Scientist: A tryptophan on one of the target's helices stands out at this site, offering a broad aromatic face. The target is a DUF5655 domain-containing protein from Rhodococcus: MEPSDMMAAVTSSTRDRTGRTLEEWVEAVRTSGVDPLDQNEVRKWLKAEHGVPQNSQWAIAFETAKQSGWVEPTVEQYIDQQYRGPKAALRPIFDAARRLIEELGTDVRVEGRGTYTPFVRARQFAAIAAATKARVDLGLRFVEAPGSELLVPAKAPGQSTHKIGLTSTEDVNDEVGSLIAIAYLQNGR

The starting design is a 93-residue minibinder: GEDLSDAELQAFIRFLYSIFEDATAEEQQYYMMYIMFIISAMSKRDRRRLLRLLKALIESTDNESLQRFLQQIEDIAENPDEDEDFFAFLDSQ

Predicted starting complex, target first:
């Protein structure tokens, strides 16, 4: 059973399991004084005030949040979260690498993920992660890897076959750009 | 019944990280249903083992989104549903 099928089963059984429909619970939460976007507090309220089972708490809290303005984080929001606090100093390295990747063509799509940023054509060809407080890893996907001392075999970030460690913006140089272009060309179809 | 091996517990941790890394935020919420089902089948001993690992992982990361994700799973493991009718319902789907 897929996770979305489980959520659908929980939501469809809400009335039978809790005594109220999903819509009735959303309204109850909205009139409770709890912030409907604070899913943790909504779940606590459902349990404490109404004894709602945990699975139904999760379904109700998420639906309430969606109806109250929750949206999927943007790509920029995912990136901002990765480069906060101790990793904020790495952001210029990320920006420099991103610029080299995106210059390769208008067909490059950027996606948002929790710990890395994938760059996609027919498939992912590059990915950037804040690997440590001091290093950005640029992952590249090769069908046939070029010879370069910069490339270390790797299975992360994302769907990479190799990675390059970057510790300053000066490391984001012409050789790195050439390696990115090879990965870009190998993943167009 | 049976206790999880160290390898099985490590595989579950890797599964959690793969969800965080590869799933969108909406998809992660769907995976929480699946995670609840898995945790509900664990013994109290295995849930305590999982909680110790989650606490250590939460304390070791500086990624606030990962911390929030792991804390949600920690909350599930601390307060598991014991609703056998719900689990029977899921198995019938």
């Amino acid at each position: 059973m897929e996770p979305s099928d489980m959520m659908a089963a929980v939501t469809s059984s809400t009335r039978d399991r809790t005594g109220r429909t999903l819509e009735e619970w959303v309204e109850a939460v909205r009139t409770s004084g709890v912030d409907p976007l604070d899913q943790n507090e909504v779940r606590k309220w459902l349990k404490a005030e109404h004894g709602v089972p945990q699975n139904s708490q999760w379904a109700i809290a998420f639906e309430t949040a969606k109806q109250s303005g929750w949206v999927e984080p943007t790509v920029e929001q995912y990136i901002d979260q990765q480069y906060r606090g101790p990793k904020a100093a790495l952001r210029p390295i990320f920006d420099a690498a991103r610029r080299l990747i995106e210059e390769l063509g208008t067909d490059v799509r950027v996606e948002g993920r929790g710990t890395y940023t994938p760059f996609v054509r027919a498939r992912q060809f590059a990915a950037i992660a804040a690997a440590t407080k001091a290093r950005v890893d640029l992952g590249l996907r090769f069908v046939e890897a070029p010879g370069s001392e910069l490339l270390v075999p790797a299975k992360a970030p994302g769907q990479s076959t190799h990675k390059i460690g970057l510790t300053s913006t000066e490391d984001v140089n012409d050789e790195v750009g050439s390696l990115i272009a090879i990965a870009y060309l190998q993943n167009g179809r | 019944g049976e206790d999880l091996s160290d390898a099985e517990l490590q595989a579950f941790i890797r599964f959690l990280y793969s969800i965080f890394e590869d799933a969108t935020a909406e998809e992660q919420q769907y995976y929480m249903m699946y995670i609840m089902f898995i945790i509900s089948a664990m013994s109290k001993r295995d849930r305590r083992r999982l909680l110790r690992l989650l606490k250590a992982l939460i304390e070791s990361t500086d990624n606030e989104s990962l911390q929030r994700f792991l804390q949600q799973i920690e909350d599930i493991a601390e307060n598991p549903d014991e609703d056998e009718d719900f689990f029977a319902f899921l198995d019938s789907q």

Colleague: That tryptophan is the target's Trp58. Every structure and binding change here is computed, and none is confirmed by measurement.

Scientist: The first trial pairs binder edits N63S and D81P. Loop residue Asn63 hydrogen-bonds to the backbone of target Gly114, and Asp81, in helix 5, to that of target Gln54 and Asn55.

Colleague: The predicted loss is large, and the complex cannot be placed reliably. Proline cannot replace those hydrogen bonds and may disturb the helix, but either edit could be responsible.

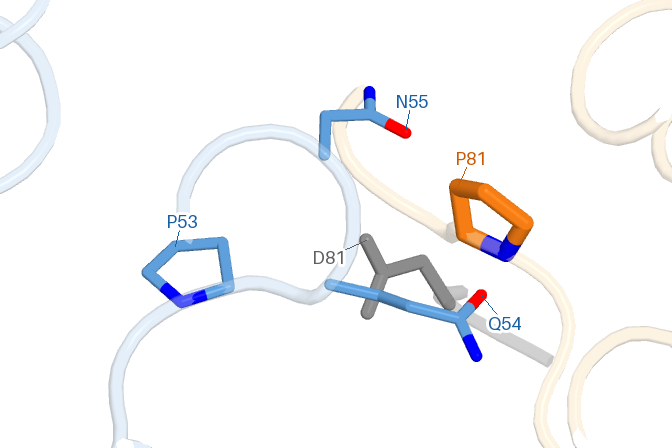
D81P beside target Pro53, Gln54 and Asn55, with the old side chain gray, the new one orange and target residues blue. These views use one predicted model apiece and draw its polar contacts as dashes; the text counts only contacts that most of the models share.

Scientist: What about M33V? In helix 2, Met33 reaches target Met6, Met7, Val10, Asn55 and Trp58.

Colleague: Predicted binding is essentially unchanged, so methionine stays. Valine keeps only the target's two methionines, suggesting the longer reach is dispensable.

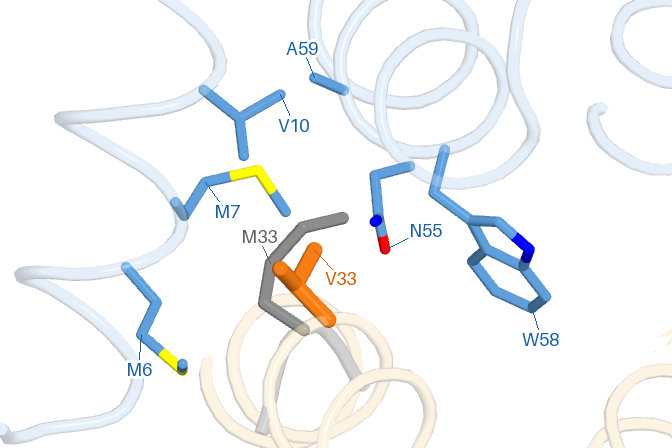
M33V with target Met6, Met7, Val10, Asn55 and Trp58.

Scientist: And Q29V? Gln29, on the same helix, lies against target Trp58 and Phe62.

Colleague: That is expected to help, and it enters the working design. Valine touches only Phe62 of the two. A compact nonpolar group probably suits that ring better than a polar amide.

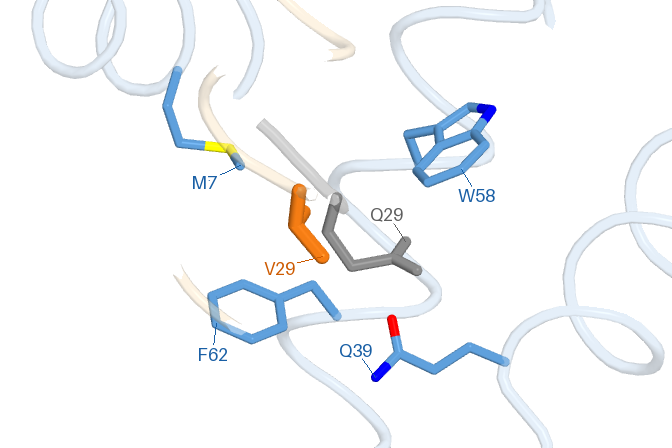
Q29V with target Trp58 and Phe62.

Scientist: Take E26D with Y31G, both in helix 2. Glu26 contacts target Phe62 and Trp70, and its backbone hydrogen-bonds to the similarly charged target Glu72. Tyr31 rests on target Pro3.

Colleague: Predicted binding is weaker, so both are dropped. Aspartate loses Trp70 while keeping the charge, and glycine loses Pro3. Lost packing or a floppier helix could explain it.

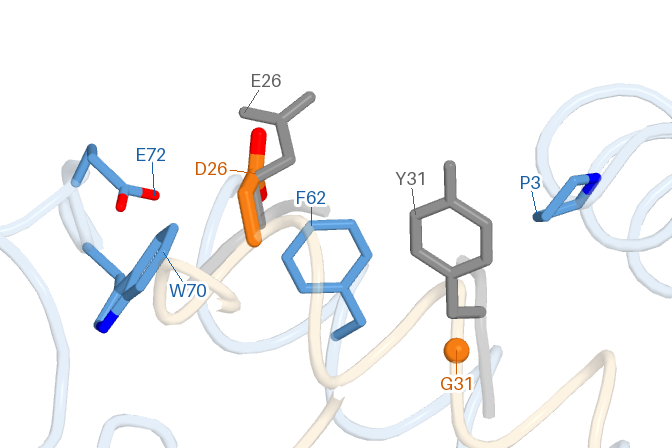
E26D and Y31G with target Pro3, Phe62, Trp70 and Glu72.

Scientist: How about V29H with N79Q? Val29 meets target Phe62, while loop residue Asn79 grazes target Gln54.

Colleague: The pair is expected to hurt. Histidine keeps Phe62 and hydrogen-bonds to target Gln39, while glutamine brushes target Lys47 and Gln54. Position 29 may prefer something small and nonpolar, though the edits aren't separated.

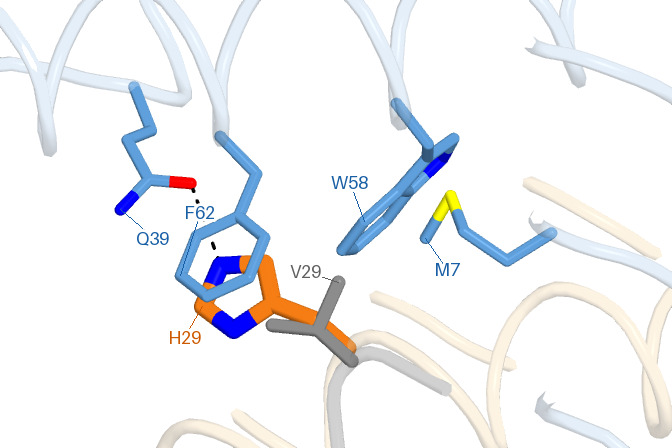
V29H with target Gln39, Trp58 and Phe62.

Scientist: Then D22S with E26L? Asp22, in helix 1, makes a backbone hydrogen bond to target Arg113, and Glu26 still meets target Phe62, Trp70 and Glu72.

Colleague: Predicted binding is reduced. Both replacements keep those contacts, and leucine removes the like-charge pairing, so the local contacts don't explain it.

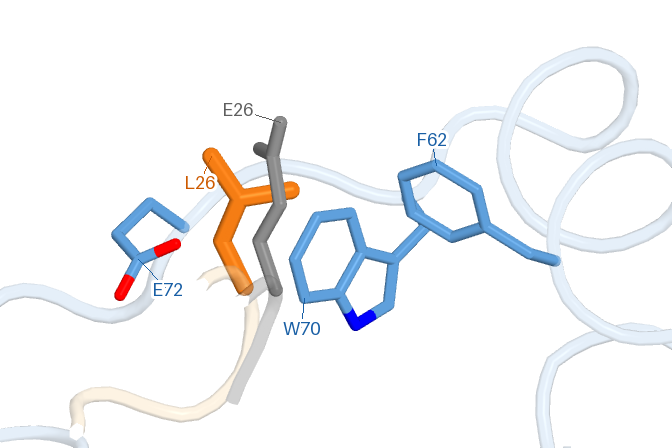
E26L with target Phe62, Trp70 and Glu72.

Scientist: What does I76N do? Ile76, in helix 4, only skims target Gln54.

Colleague: It brings a predicted loss. Asparagine hydrogen-bonds to Gln54, but binder Asp81 loses its bonds to target Arg17 and Asn55. The new bond may not repay that disruption.

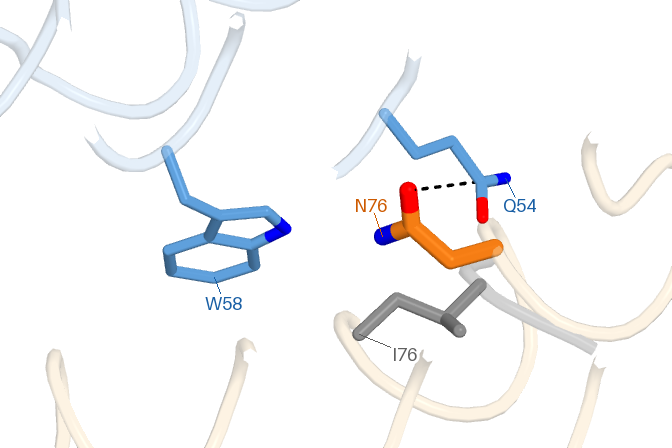
I76N with target Gln54 and Trp58, the old binder overlaid on the new pose.

Scientist: And M36K? Met36, in helix 2, sits against target Gln54, Asn55 and Trp58.

Colleague: Predicted binding is much weaker. Lysine hydrogen-bonds to Gln54 but leaves Trp58, and binder Asp81 again loses those bonds. A charge probably fits poorly where methionine covers the ring.

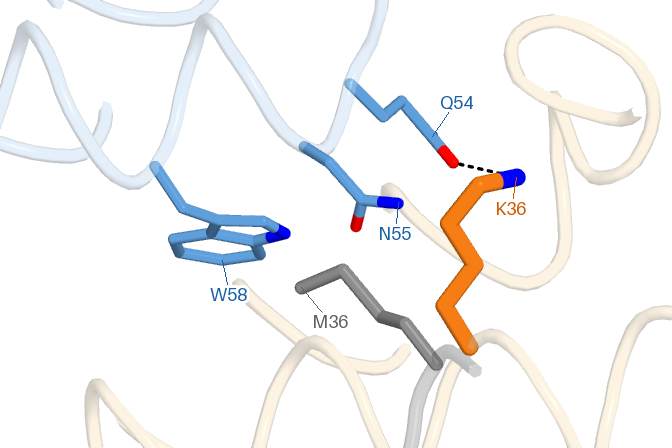
M36K with target Gln54, Asn55 and Trp58.

Scientist: Consider E64P. In the working design, Glu64 of helix 4 forms a salt bridge with target Lys133.

Colleague: Predicted binding holds about level, and the edit isn't kept. Proline has no lasting target contact, so the bridge seems expendable.

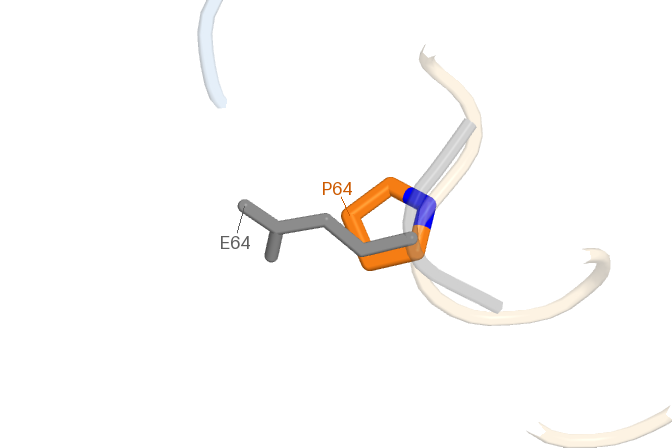
E64P, the old binder overlaid on the new pose, with no target residue near enough to draw.

Scientist: What of E21Q with L90F? Glu21, in helix 1, makes a backbone hydrogen bond to target Tyr116. Leu90, in helix 5, touches target Met1 and Met6.

Colleague: There is no clear predicted change. Glutamine merely brushes the target loop from Arg113 to Tyr116, while phenylalanine adds target Ala9. The effects may be small or may cancel.

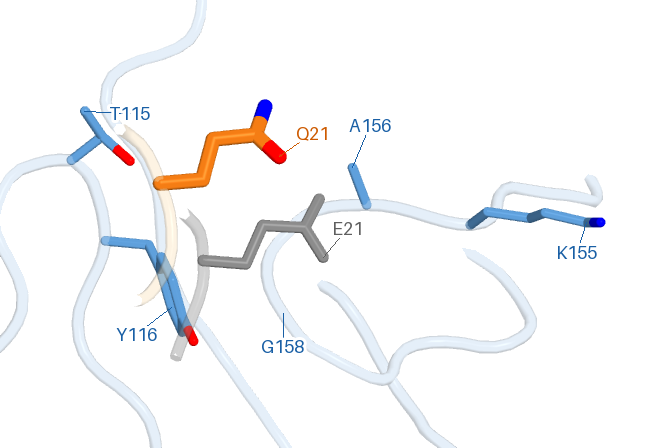
E21Q with target Thr115 and Tyr116.

Scientist: And E21M with Y31M, starting from that same bond to target Tyr116 and the tyrosine on target Pro3?

Colleague: Predicted binding again stays about the same. Met21 lies along target Thr115 and Tyr116, while Met31 loses Pro3. Neither original side chain appears essential.

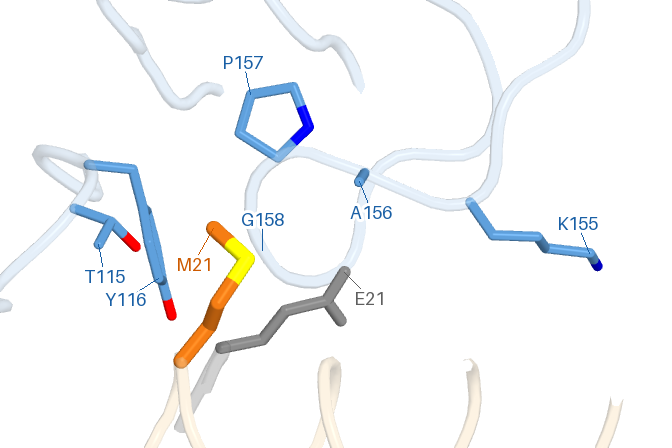
E21M with target Thr115 and Tyr116.

Scientist: Another trial combines Y34L and Q72N. Tyr34, in helix 2, contacts target Pro3. Gln72, in helix 4, lightly touches target Asn40, Arg43 and Trp58.

Colleague: Predicted binding is stronger, and both join the working design. Leucine meets target Pro3 and Met6, and asparagine settles against Trp58. Shorter side chains may fit these surfaces more closely, but neither edit can be credited alone.

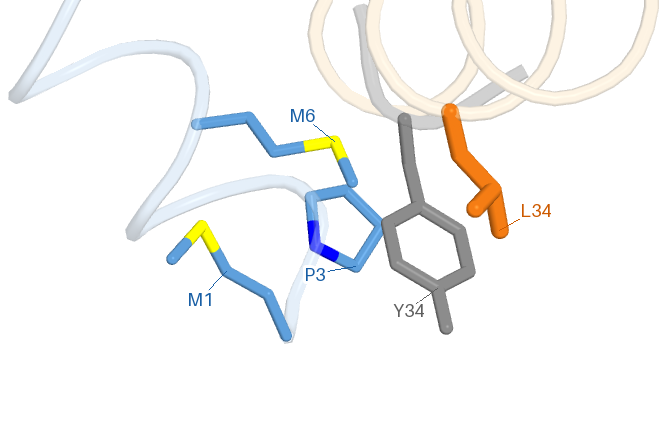
Y34L with target Met1, Pro3 and Met6.

Scientist: How about E64D with L90G? Glu64 now forms a salt bridge with target Arg84, and Leu90 touches target Met1.

Colleague: Predicted binding is effectively unchanged. Aspartate only grazes Arg84 and glycine makes no stable contact, so both interactions look peripheral.

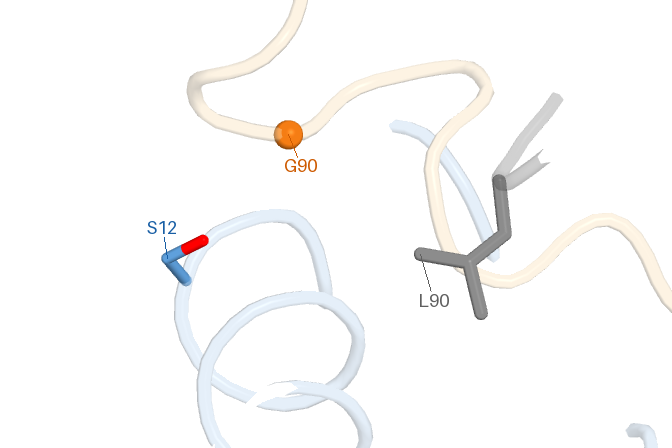
L90G with target Ser12, the old binder overlaid on the new pose.

Scientist: And I13V with I76A? Ile13, in helix 1, has no persistent target contact, while Ile76 leans on target Gln54.

Colleague: Neither a gain nor a loss is predicted. Valine stays clear of the target, and alanine hardly reaches Gln54. Bulk seems unnecessary at 76, so asparagine's earlier penalty may reflect polarity.

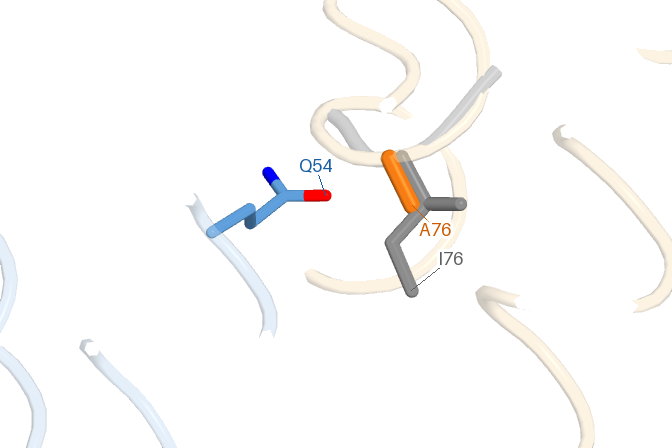
I76A with target Gln54.

Scientist: What about N79D? Asn79 makes glancing contact with target Lys47 and Gln54.

Colleague: It is expected to make little difference, so asparagine stays. Aspartate forms a salt bridge with Lys47, but hydrogen bonds to target Glu72, Gly114 and Thr115 disappear, perhaps offsetting it.

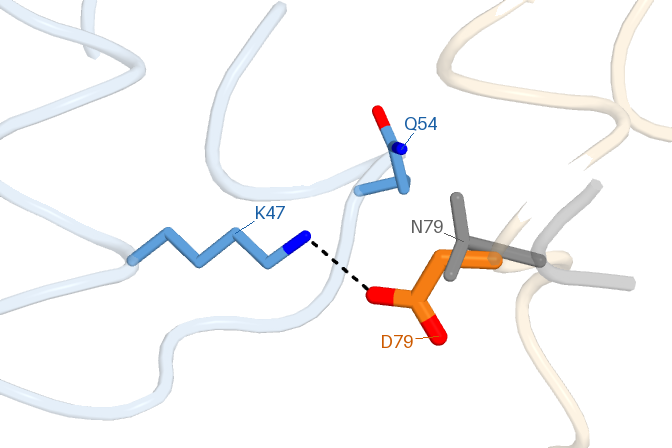
N79D with target Lys47 and Gln54.

Scientist: And E82L? Glu82, in helix 5, forms a salt bridge with target Lys47 and hydrogen-bonds to the backbone of target Gln54.

Colleague: Predicted binding is sharply reduced. Leucine makes neither bond and only skims target Arg17, Pro53, Gln54 and Asn55, and the binder shifts position. The carboxylate probably anchors this end.

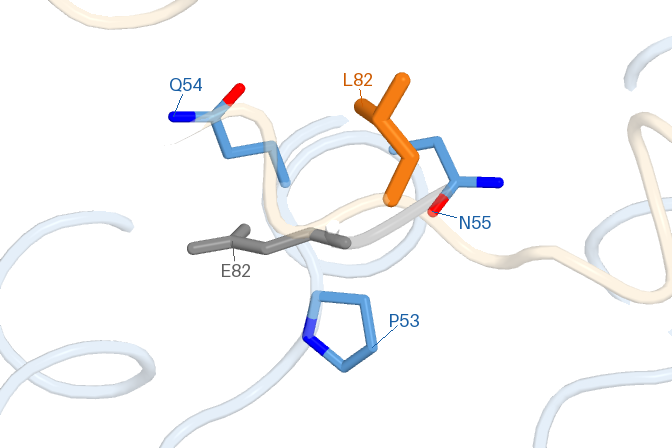
E82L with target Pro53, Gln54 and Asn55, the old binder overlaid on the new pose.

Scientist: Which design comes out best overall?

Colleague: The one carrying Q29V, Y34L and Q72N. Its modelled interface is confident, and its predicted binding is far stronger than the starting design's: GEDLSDAELQAFIRFLYSIFEDATAEEQVYYMMLIMFIISAMSKRDRRRLLRLLKALIESTDNESLQRFLQNIEDIAENPDEDEDFFAFLDSQ

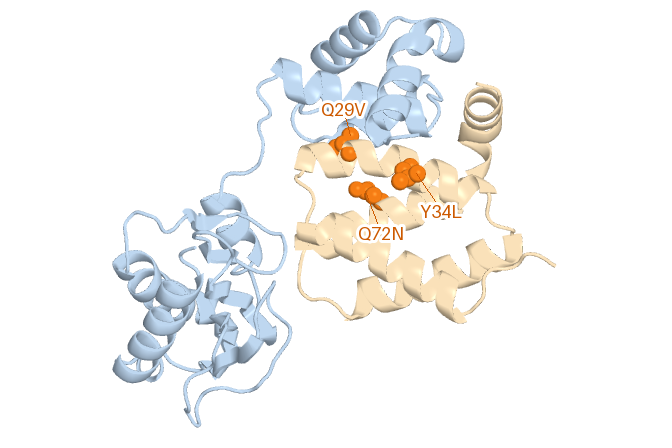
The final complex, with the target pale blue, the binder pale orange and changed side chains as orange spheres.

Scientist: So what does this target want from a binder?

Colleague: The predictions favor a largely nonpolar face on helix 2, with valine at 29 against target Phe62 and methionine at 36 against target Trp58. Binder Tyr30, Met33 and Phe37 cover the target's Pro3, Met6 and Met7 patch, with valine tolerated at 33. Leucine at 34 and asparagine at 72 are favored as a pair. They also favor glutamate at 82, engaging target Lys47 and the Gln54 backbone, while binder positions 21, 64 and 90 look forgiving.

They disfavor lysine at 36, asparagine at 76 and leucine at 82. Changes at 26, histidine at 29 and edits at 63 and 81 also warrant caution, though that evidence comes only from pairs. An added hydrogen bond or salt bridge does not by itself bring a predicted gain.